Reshaping a nanobody against a DUF1579 family protein

The starting design is a nanobody modelled against a DUF1579 family protein from a Gemmatimonadales bacterium, which it meets with all three CDR loops and a little of its framework. Every structure here is computed, and every effect comes from a prediction of the interface rather than a measurement.

The target: MKPALAAALALGVLAGPAIAQEMPTPGAEQARIGYYEGTWSYEGESKDSPMAPGGKISMTETCRWFEGGFHLVCDSKGATPMGPMSGHSVIGYDPAAQTYTMYGLNSRGEGYYVSGGVTGNVWKWTAETTMDGTPVKFRAIVTEKSPTSYAFRLEMSAGDDEWTVLEEGAAAKK

The starting nanobody: QVQLQESGGGLVQPGGSLRLSCAASGTPKLSFMMGWYRQAPGKERELVASIFGGTTKYYAESVEGRFTISRDNVKNTLYLQMNSLKPEDTAMYYCRDFKKESWGQGTQVTVSS

Backbone model:
Amino acid sequence: MKPALAAALALGVLAGPAIAQEMPTPGAEQARIGYYEGTWSYEGESKDSPMAPGGKISMTETCRWFEGGFHLVCDSKGATPMGPMSGHSVIGYDPAAQTYTMYGLNSRGEGYYVSGGVTGNVWKWTAETTMDGTPVKFRAIVTEKSPTSYAFRLEMSAGDDEWTVLEEGAAAKK
Amino acid sequence: QVQLQESGGGLVQPGGSLRLSCAASGTPKLSFMMGWYRQAPGKERELVASIFGGTTKYYAESVEGRFTISRDNVKNTLYLQMNSLKPEDTAMYYCRDFKKESWGQGTQVTVSS
């Protein structure tokens, strides 16, 4: 067995010139996620699905700027047809990919990553996965109705470019 | 008009087994989101089992461990394998396509001695 290999890495790592670059500051895209800042009351309804019975959804979500002004940190709590649910998420922007980002988790043990864009007053948040070799896409459409209200629609597509509505609702800022 | 056709119901003794089938009429594949419901006399229709794709499955607590939902994409058929049947499983069983929001006409399952 040959150990030859780890040697190449040890030197490139650490001592980099810590002061060579200007510190980044938040840009227009980070400012744009500020739409979500604050406390929101969401009311919606989901359709029956293979994963859960449909019914009313009521959630309160509070988003605050994380130190530095690049990310919103959000906490949510409410009622779903499957019972109470809590969530935690981080909203940001990736300048290299030129996409908005959201990382989240919930009290049912699920974790998710979605990417997003905004055109005018309409946000589109998308995630893709594969189920049994079939591409599955989810999208959440957030339509800003005012600085303190938005409409929400969650849709899914499974390998056929036809979108099925899974949930609709609206949010108002408290 | 019915687009889904259930079959495989019948009379069976407690502890017995049945396999229900649901086939789509015409040429389209079964939707990615499919399920089985049942309705006993005088009761509301209830979700028994569902499948999202081929591996994501949900079961009502009353049937978990006894019933298995599956699908065969070559035959375009949804299945419900029902084992260890009990009298309380007696009901009309319905296939549902969640995407097309359509139902079958049902197949009767009767569990009695």

Residues are numbered sequentially along each chain, not by an antibody scheme. The binder's Phe52, in CDR2, rests on a nonpolar patch formed by the target's Pro50, Met131, Val136 and Met156. From CDR1, Met33 meets the target's Pro50, Met156 and Thr164, while Phe32 meets Thr134 and Ala158. In CDR3, Phe98 lies along the target loop from Asp48 to Pro50.

Polar contacts complete the site. The binder's Tyr37 hydrogen-bonds to the target's Asp48, its Ser50 to the backbone of Pro50, and the backbones of its Gly54 and Thr55 to Asp132. CDR3 adds salt bridges from Arg96 to the target's Asp48, Lys99 to Asp160 and Glu162, and Glu101 to Lys47. Each variant below makes its swaps on the running best, initially this design.

Relative to the running best, Gly54→Asp is predicted to leave the association with the target about the same. This CDR2 position hydrogen-bonds to the target's Asp132 through its backbone, and aspartate keeps that bond. The new side chain adds no contact, which probably explains the indifference. Gly54 stays.

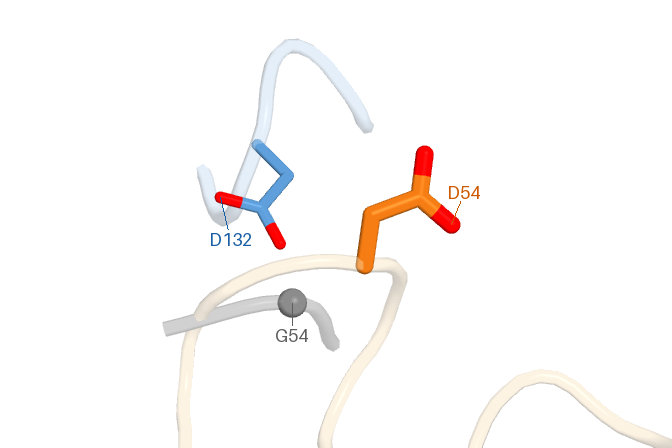
Gly54→Asp beside the target's Asp132, with the old side chain in gray, the new one in orange and target residues in blue. Each close-up shows one of several predicted models, with close polar atoms joined by dashes; the text counts only contacts that most of the models share.

Phe98→Leu appears, in the model, to improve binding. The CDR3 ring lay against the target's Asp48, Ser49 and Pro50, whereas leucine meets only Ser49. Meanwhile the binder's framework Leu47 reaches the target's Asp48, and the binder's Ser50 leaves Pro50 to hydrogen-bond with the backbone of Ser49. Met33 loses the target's Thr164. A smaller side chain may let this target loop settle differently against the nanobody. Leu98 joins the running best.

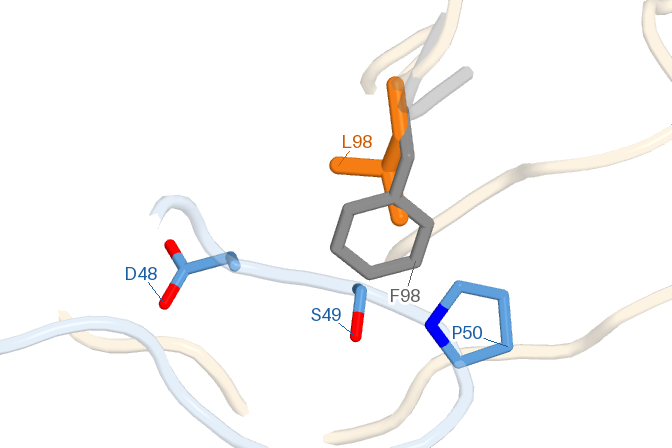
Phe98→Leu with the target's Asp48, Ser49 and Pro50.

For the Thr56→Leu variant, we'd expect binding on par with the running best's. In CDR2, threonine only grazes the target's Pro50, Met131 and Asp132. Leucine makes a proper nonpolar contact with Met131, but the binder's Phe52 loses the target's Met156, so the two changes may cancel. The swap is not kept.

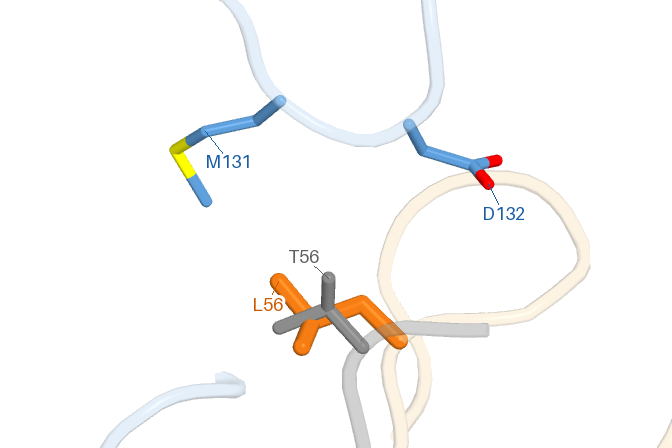
Thr56→Leu near the target's Met131 and Asp132.

Think of Gly54→Asp, now tried with Leu98 in place, as a neutral swap for predicted binding. The backbone hydrogen bond to the target's Asp132 again survives, and placing one acidic residue near another carries no evident cost. The running best keeps its glycine.

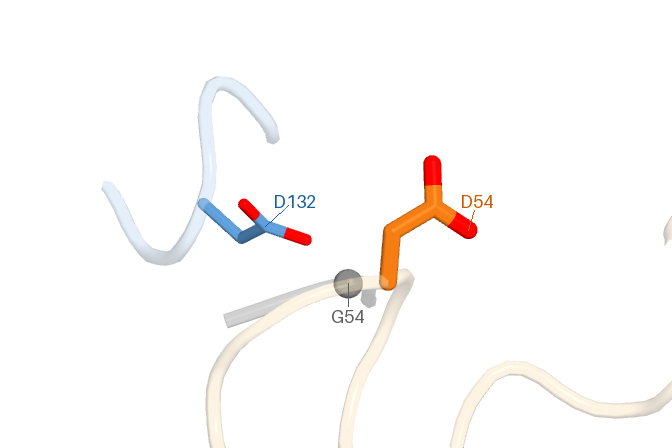
Gly54→Asp and the target's Asp132.

The Leu98→Arg variant will presumably show much weaker binding than the running best, going by the prediction. Leucine sits against the target's Ser49, but with arginine the model cannot place the nanobody reliably. The target's nearby Asp48 might look like an inviting partner, yet a long, charged side chain seems a poor fit where two nonpolar ones have been accommodated. Leu98 stays.

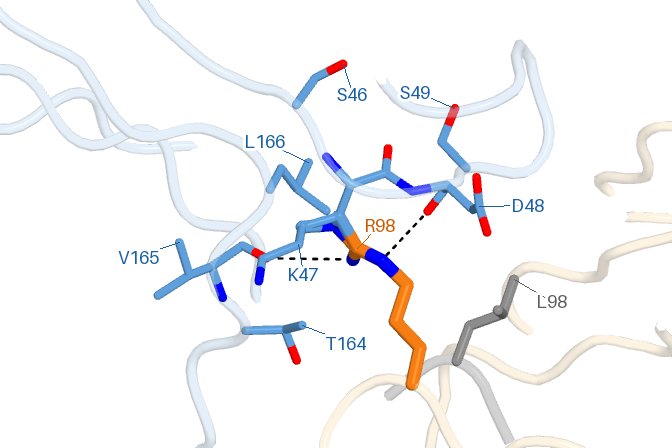
Leu98→Arg with the target's Ser46 to Ser49 and Thr164 to Leu166.

Flag on Ser50→Thr: probably no change in predicted affinity. The binder's CDR2 serine hydrogen-bonds to the backbone of the target's Ser49. Threonine keeps the hydroxyl and the bond, and also nestles against Ser49. There seems to be room for an extra methyl group but little reward for it, and serine remains.

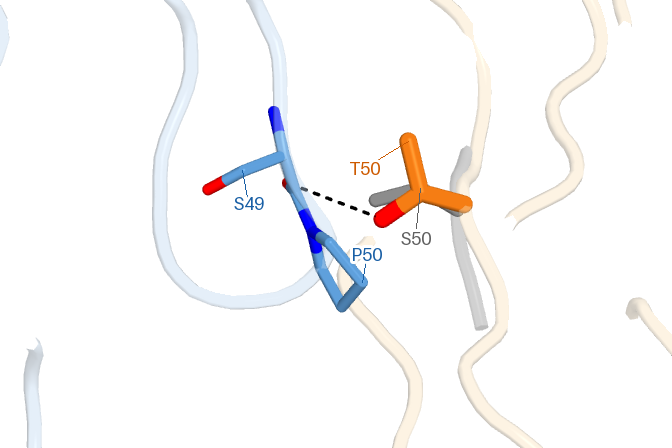
The binder's Ser50→Thr beside the target's Ser49 and Pro50.

Relative to the running best, Phe52→Ile weakens the computed association with the target. The CDR2 phenylalanine spans the target's Pro50, Met131, Val136, Met156 and Ala158, and isoleucine lets go of Val136 and Ala158. Being nonpolar is apparently not enough here, since a shorter, branched side chain covers less of the patch than a broad ring. Phe52 is retained.

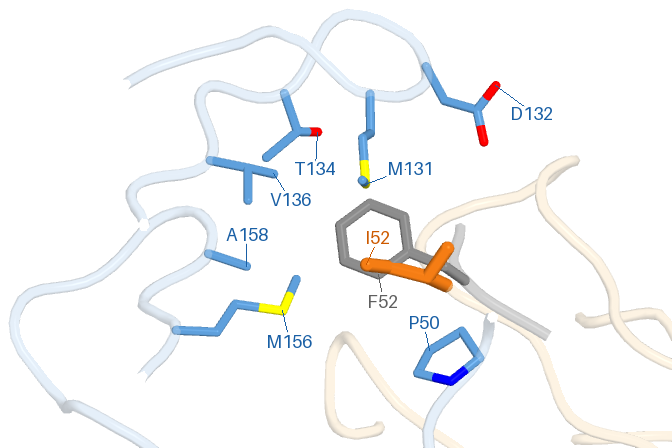
Phe52→Ile among the target's Pro50, Met131, Val136, Met156 and Ala158.

Met33→Trp appears to impair predicted binding. In CDR1, methionine touches the target's Pro50 and Met156, and tryptophan keeps both while adding Thr164 and Leu166. The contacts alone don't explain the loss. Perhaps a bulky, rigid ring fits less comfortably than a flexible chain, even while touching more of the target. Met33 stays.

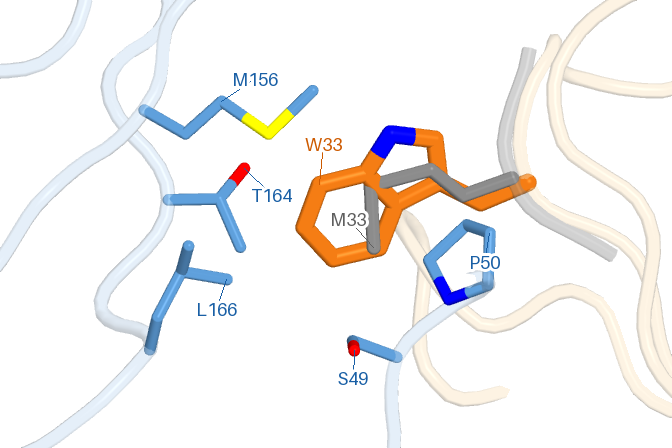
Met33→Trp with the target's Pro50, Met156, Thr164 and Leu166.

For the Lys99→Leu variant, we'd expect weaker binding than the running best's. The CDR3 lysine forms salt bridges with the target's Asp160 and Glu162 and also lies against Glu162. With leucine, no dependable arrangement of the complex emerges, so we cannot tell whether the trouble is the missing charge or a greasy side chain beside acidic residues. The swap is dropped.

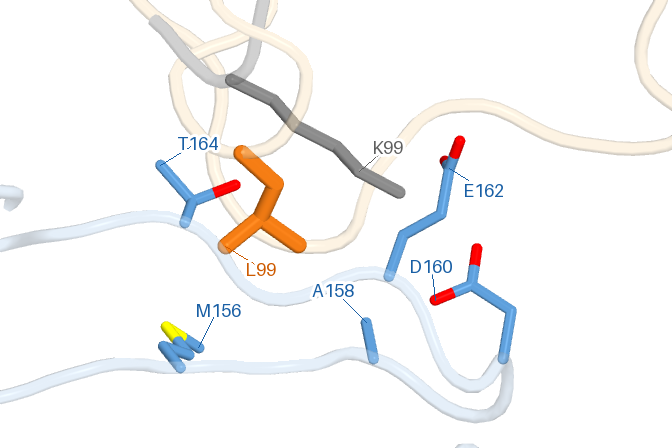
Lys99→Leu near the target's Ala158, Asp160, Glu162 and Thr164.

Think of Gly54→Pro together with Leu98→Lys as a large downgrade to predicted binding. The running best has a backbone hydrogen bond from Gly54 to the target's Asp132 and a contact from Leu98 to Ser49, whereas this variant has no trustworthy placement. Proline restricts the backbone and removes its amide hydrogen, and lysine brings a positive charge where arginine fared badly. Either or both could be responsible, and neither is kept.

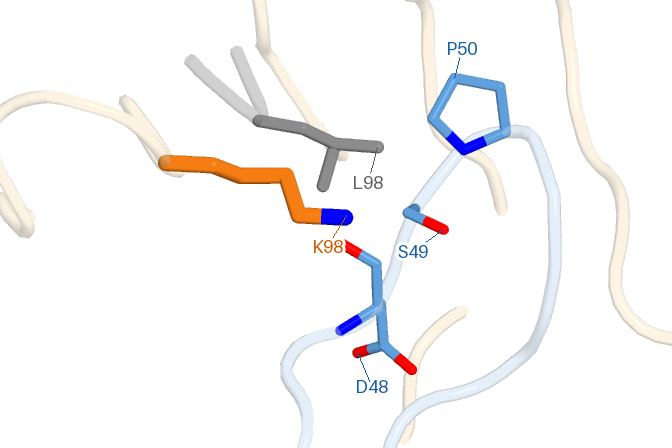
Leu98→Lys with the target's Asp48, Ser49 and Pro50.

The Lys99→Gln variant will presumably show stronger binding than the running best, according to the model. Glutamine gives up the salt bridges to the target's Asp160 and Glu162 and only brushes Ala158 and Thr164. Over in CDR2, however, the binder's Ser50 and Tyr58 both gain contact with the target's Pro50. The salt bridges thus look dispensable, and leucine's problem may have been its nonpolar character. Gln99 is carried forward.

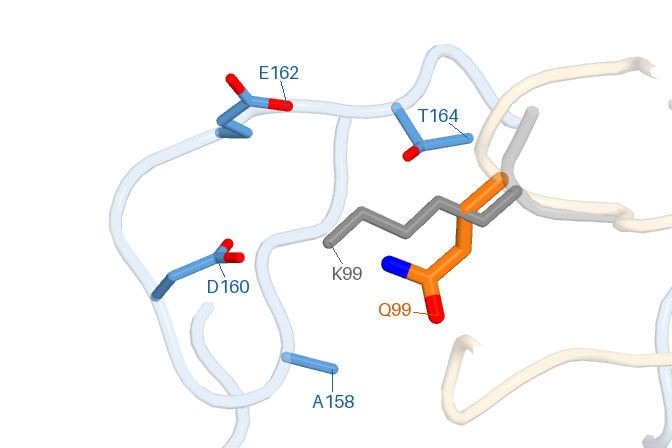
Lys99→Gln with the target's Ala158, Asp160, Glu162 and Thr164.

Flag on Phe52→Tyr: possible large loss of predicted affinity. Phenylalanine covers the target's Pro50, Met131, Val136, Met156 and Ala158, but one added hydroxyl leaves the model unsure how the proteins meet. That polar group may find neither space nor a hydrogen-bond partner in the nonpolar patch. Together with the isoleucine result, this suggests that both shape and chemistry matter. Phe52 stays.

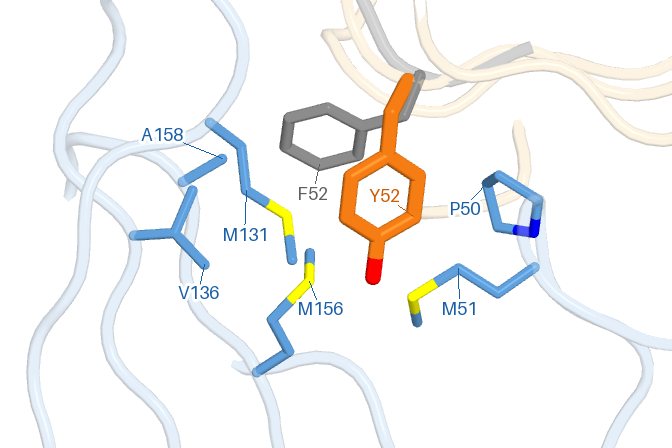
Phe52→Tyr among the target's Pro50, Met131, Val136, Met156 and Ala158.

Relative to the running best, Ser50→Trp greatly weakens the predicted association. The binder's serine hydrogen-bonds to the backbone of the target's Ser49 and sits against Pro50. The tryptophan variant yields no convincing complex. Since threonine was tolerated, the likely reading is that this spot suits a small hydroxyl-bearing residue and cannot house a double ring. Serine is kept.

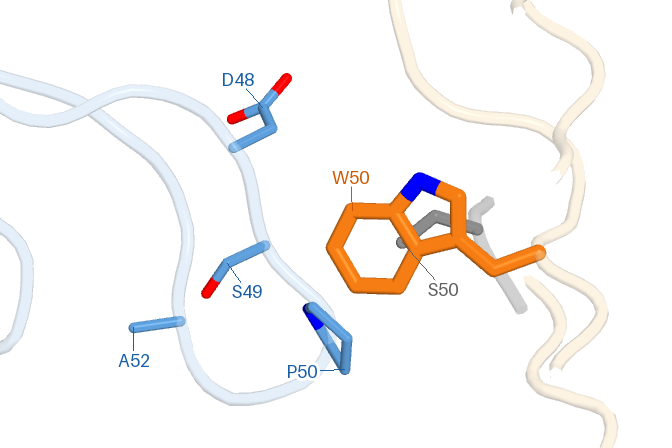
The binder's Ser50→Trp with the target's Asp48, Ser49, Pro50 and Ala52.

Tyr58→Leu appears to have little effect on modelled binding. This CDR2 tyrosine leans on the target's Pro50 and Pro53, and leucine holds both while adding Ala52. These small nonpolar residues seem about as well served by an aliphatic side chain as by an aromatic one. The running best is unchanged.

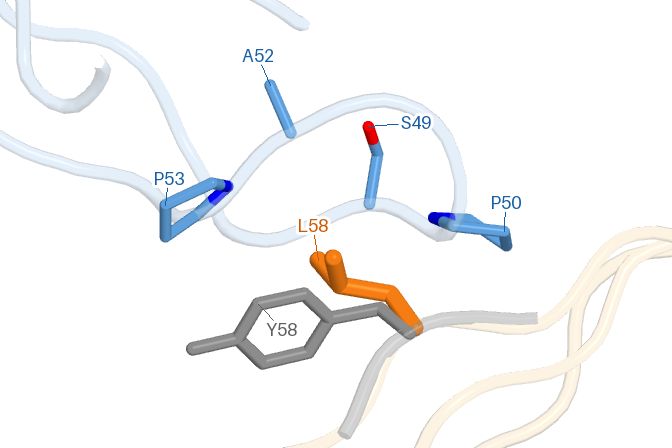
Tyr58→Leu against the target's Pro50, Ala52 and Pro53.

For the Lys57→Trp variant, we'd expect weaker binding than the running best's. In CDR2, lysine hardly reaches the target's Pro50, while tryptophan contacts Met1, Pro50 and Met131. But the binder's Thr55 loses both its hydrogen bonds to the target's Asp132, and the binder's Ser50 loses contact with Pro50. The ring may be gaining its own contacts by displacing more useful ones. Lys57 stays.

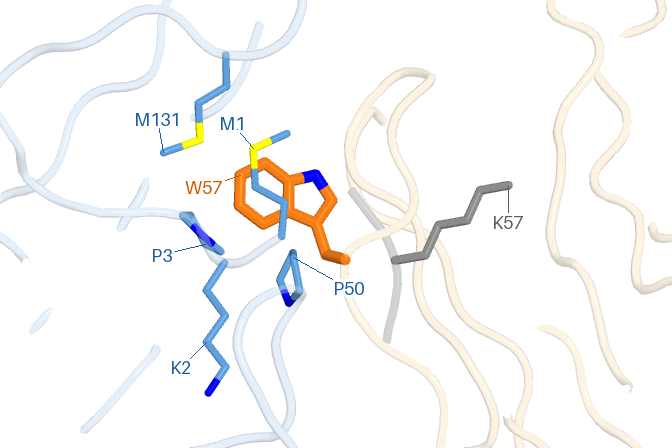
Lys57→Trp with the target's Met1, Pro50 and Met131.

Think of Phe32→Leu as an upgrade to predicted binding. The CDR1 phenylalanine touches the target's Thr134 and Ala158, and leucine keeps only Thr134. The binder's Phe52 now reaches Thr134 as well, so trimming one ring may let the other settle more fully into its patch. Leu32 enters the running best.

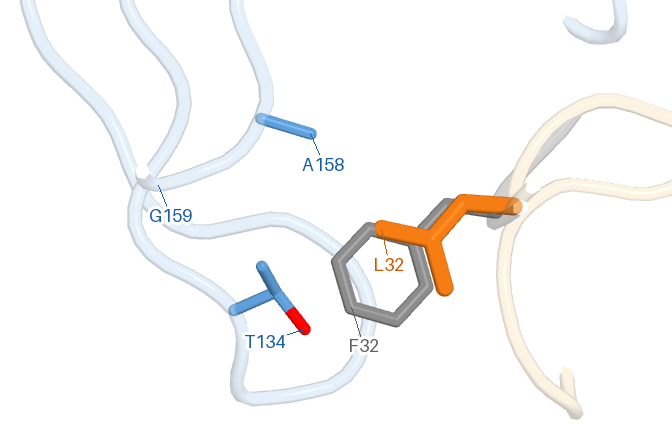
Phe32→Leu near the target's Thr134, Ala158 and Gly159.

The variant combining Thr56→Leu and Tyr58→Leu will presumably show stronger binding than the running best, on the model's evidence. Leu56 only skims the target's Pro50, Met131 and Asp132, as threonine did, while Leu58 adds Ala52 to tyrosine's contacts with Pro50 and Pro53. Each swap was about neutral alone on an earlier design, and the contacts don't clearly explain the difference. The gain could depend on the pairing or on swaps adopted since, so neither gets individual credit. Both are kept.

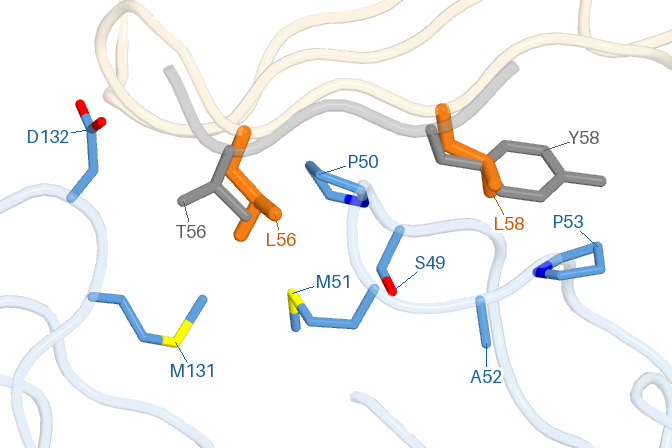
Thr56→Leu and Tyr58→Leu with the target's Pro50, Ala52, Pro53, Met131 and Asp132.

That variant is the overall best, carrying Phe32→Leu, Thr56→Leu, Tyr58→Leu, Phe98→Leu and Lys99→Gln. It is predicted to bind far better than the starting design, though confidence in its modelled interface is only moderate.

Its sequence: QVQLQESGGGLVQPGGSLRLSCAASGTPKLSLMMGWYRQAPGKERELVASIFGGTLKLYAESVEGRFTISRDNVKNTLYLQMNSLKPEDTAMYYCRDLQKESWGQGTQVTVSS

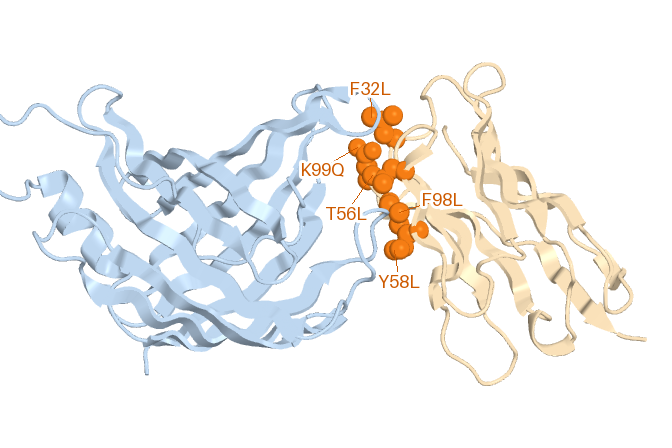
The whole final complex, with the target in pale blue, the binder in pale orange and side chains that differ from the start as orange spheres.

So what does this target want? The predictions favor a binder that covers its nonpolar patch and fits closely around its loop from Asp48 to Pro53. At binder position 52 they favor phenylalanine, which reaches the target's Pro50, Met131, Asp132, Thr134, Val136, Met156 and Ala158. Beside it, a flexible Met33 meets the target's Pro50 and Met156. Binder position 50 suits a small residue with a hydroxyl for the backbone of the target's Ser49, and Leu58 covers the target's Pro50, Ala52 and Pro53.

The favored design also holds the target's Asp132 through hydrogen bonds from Gly54 and Thr55, its Asp48 through Tyr37 and Leu47, and its Lys47 through a salt bridge from Glu101. Apart from position 54, these binder residues were never varied, so their importance is inferred from the structure alone. Elsewhere on the binder, the predictions prefer leucine to phenylalanine at 32 and 98, neutral but polar glutamine at 99, and leucines at 56 and 58 as a pair.

They disfavor tryptophan at binder positions 33, 50 and 57, isoleucine or tyrosine at 52, arginine at 98 and leucine at 99, as well as the combination of Pro54 and Lys98. Against this target, a side chain that touches more is often not the one the predictions prefer, and it pays to watch what happens to its neighbors.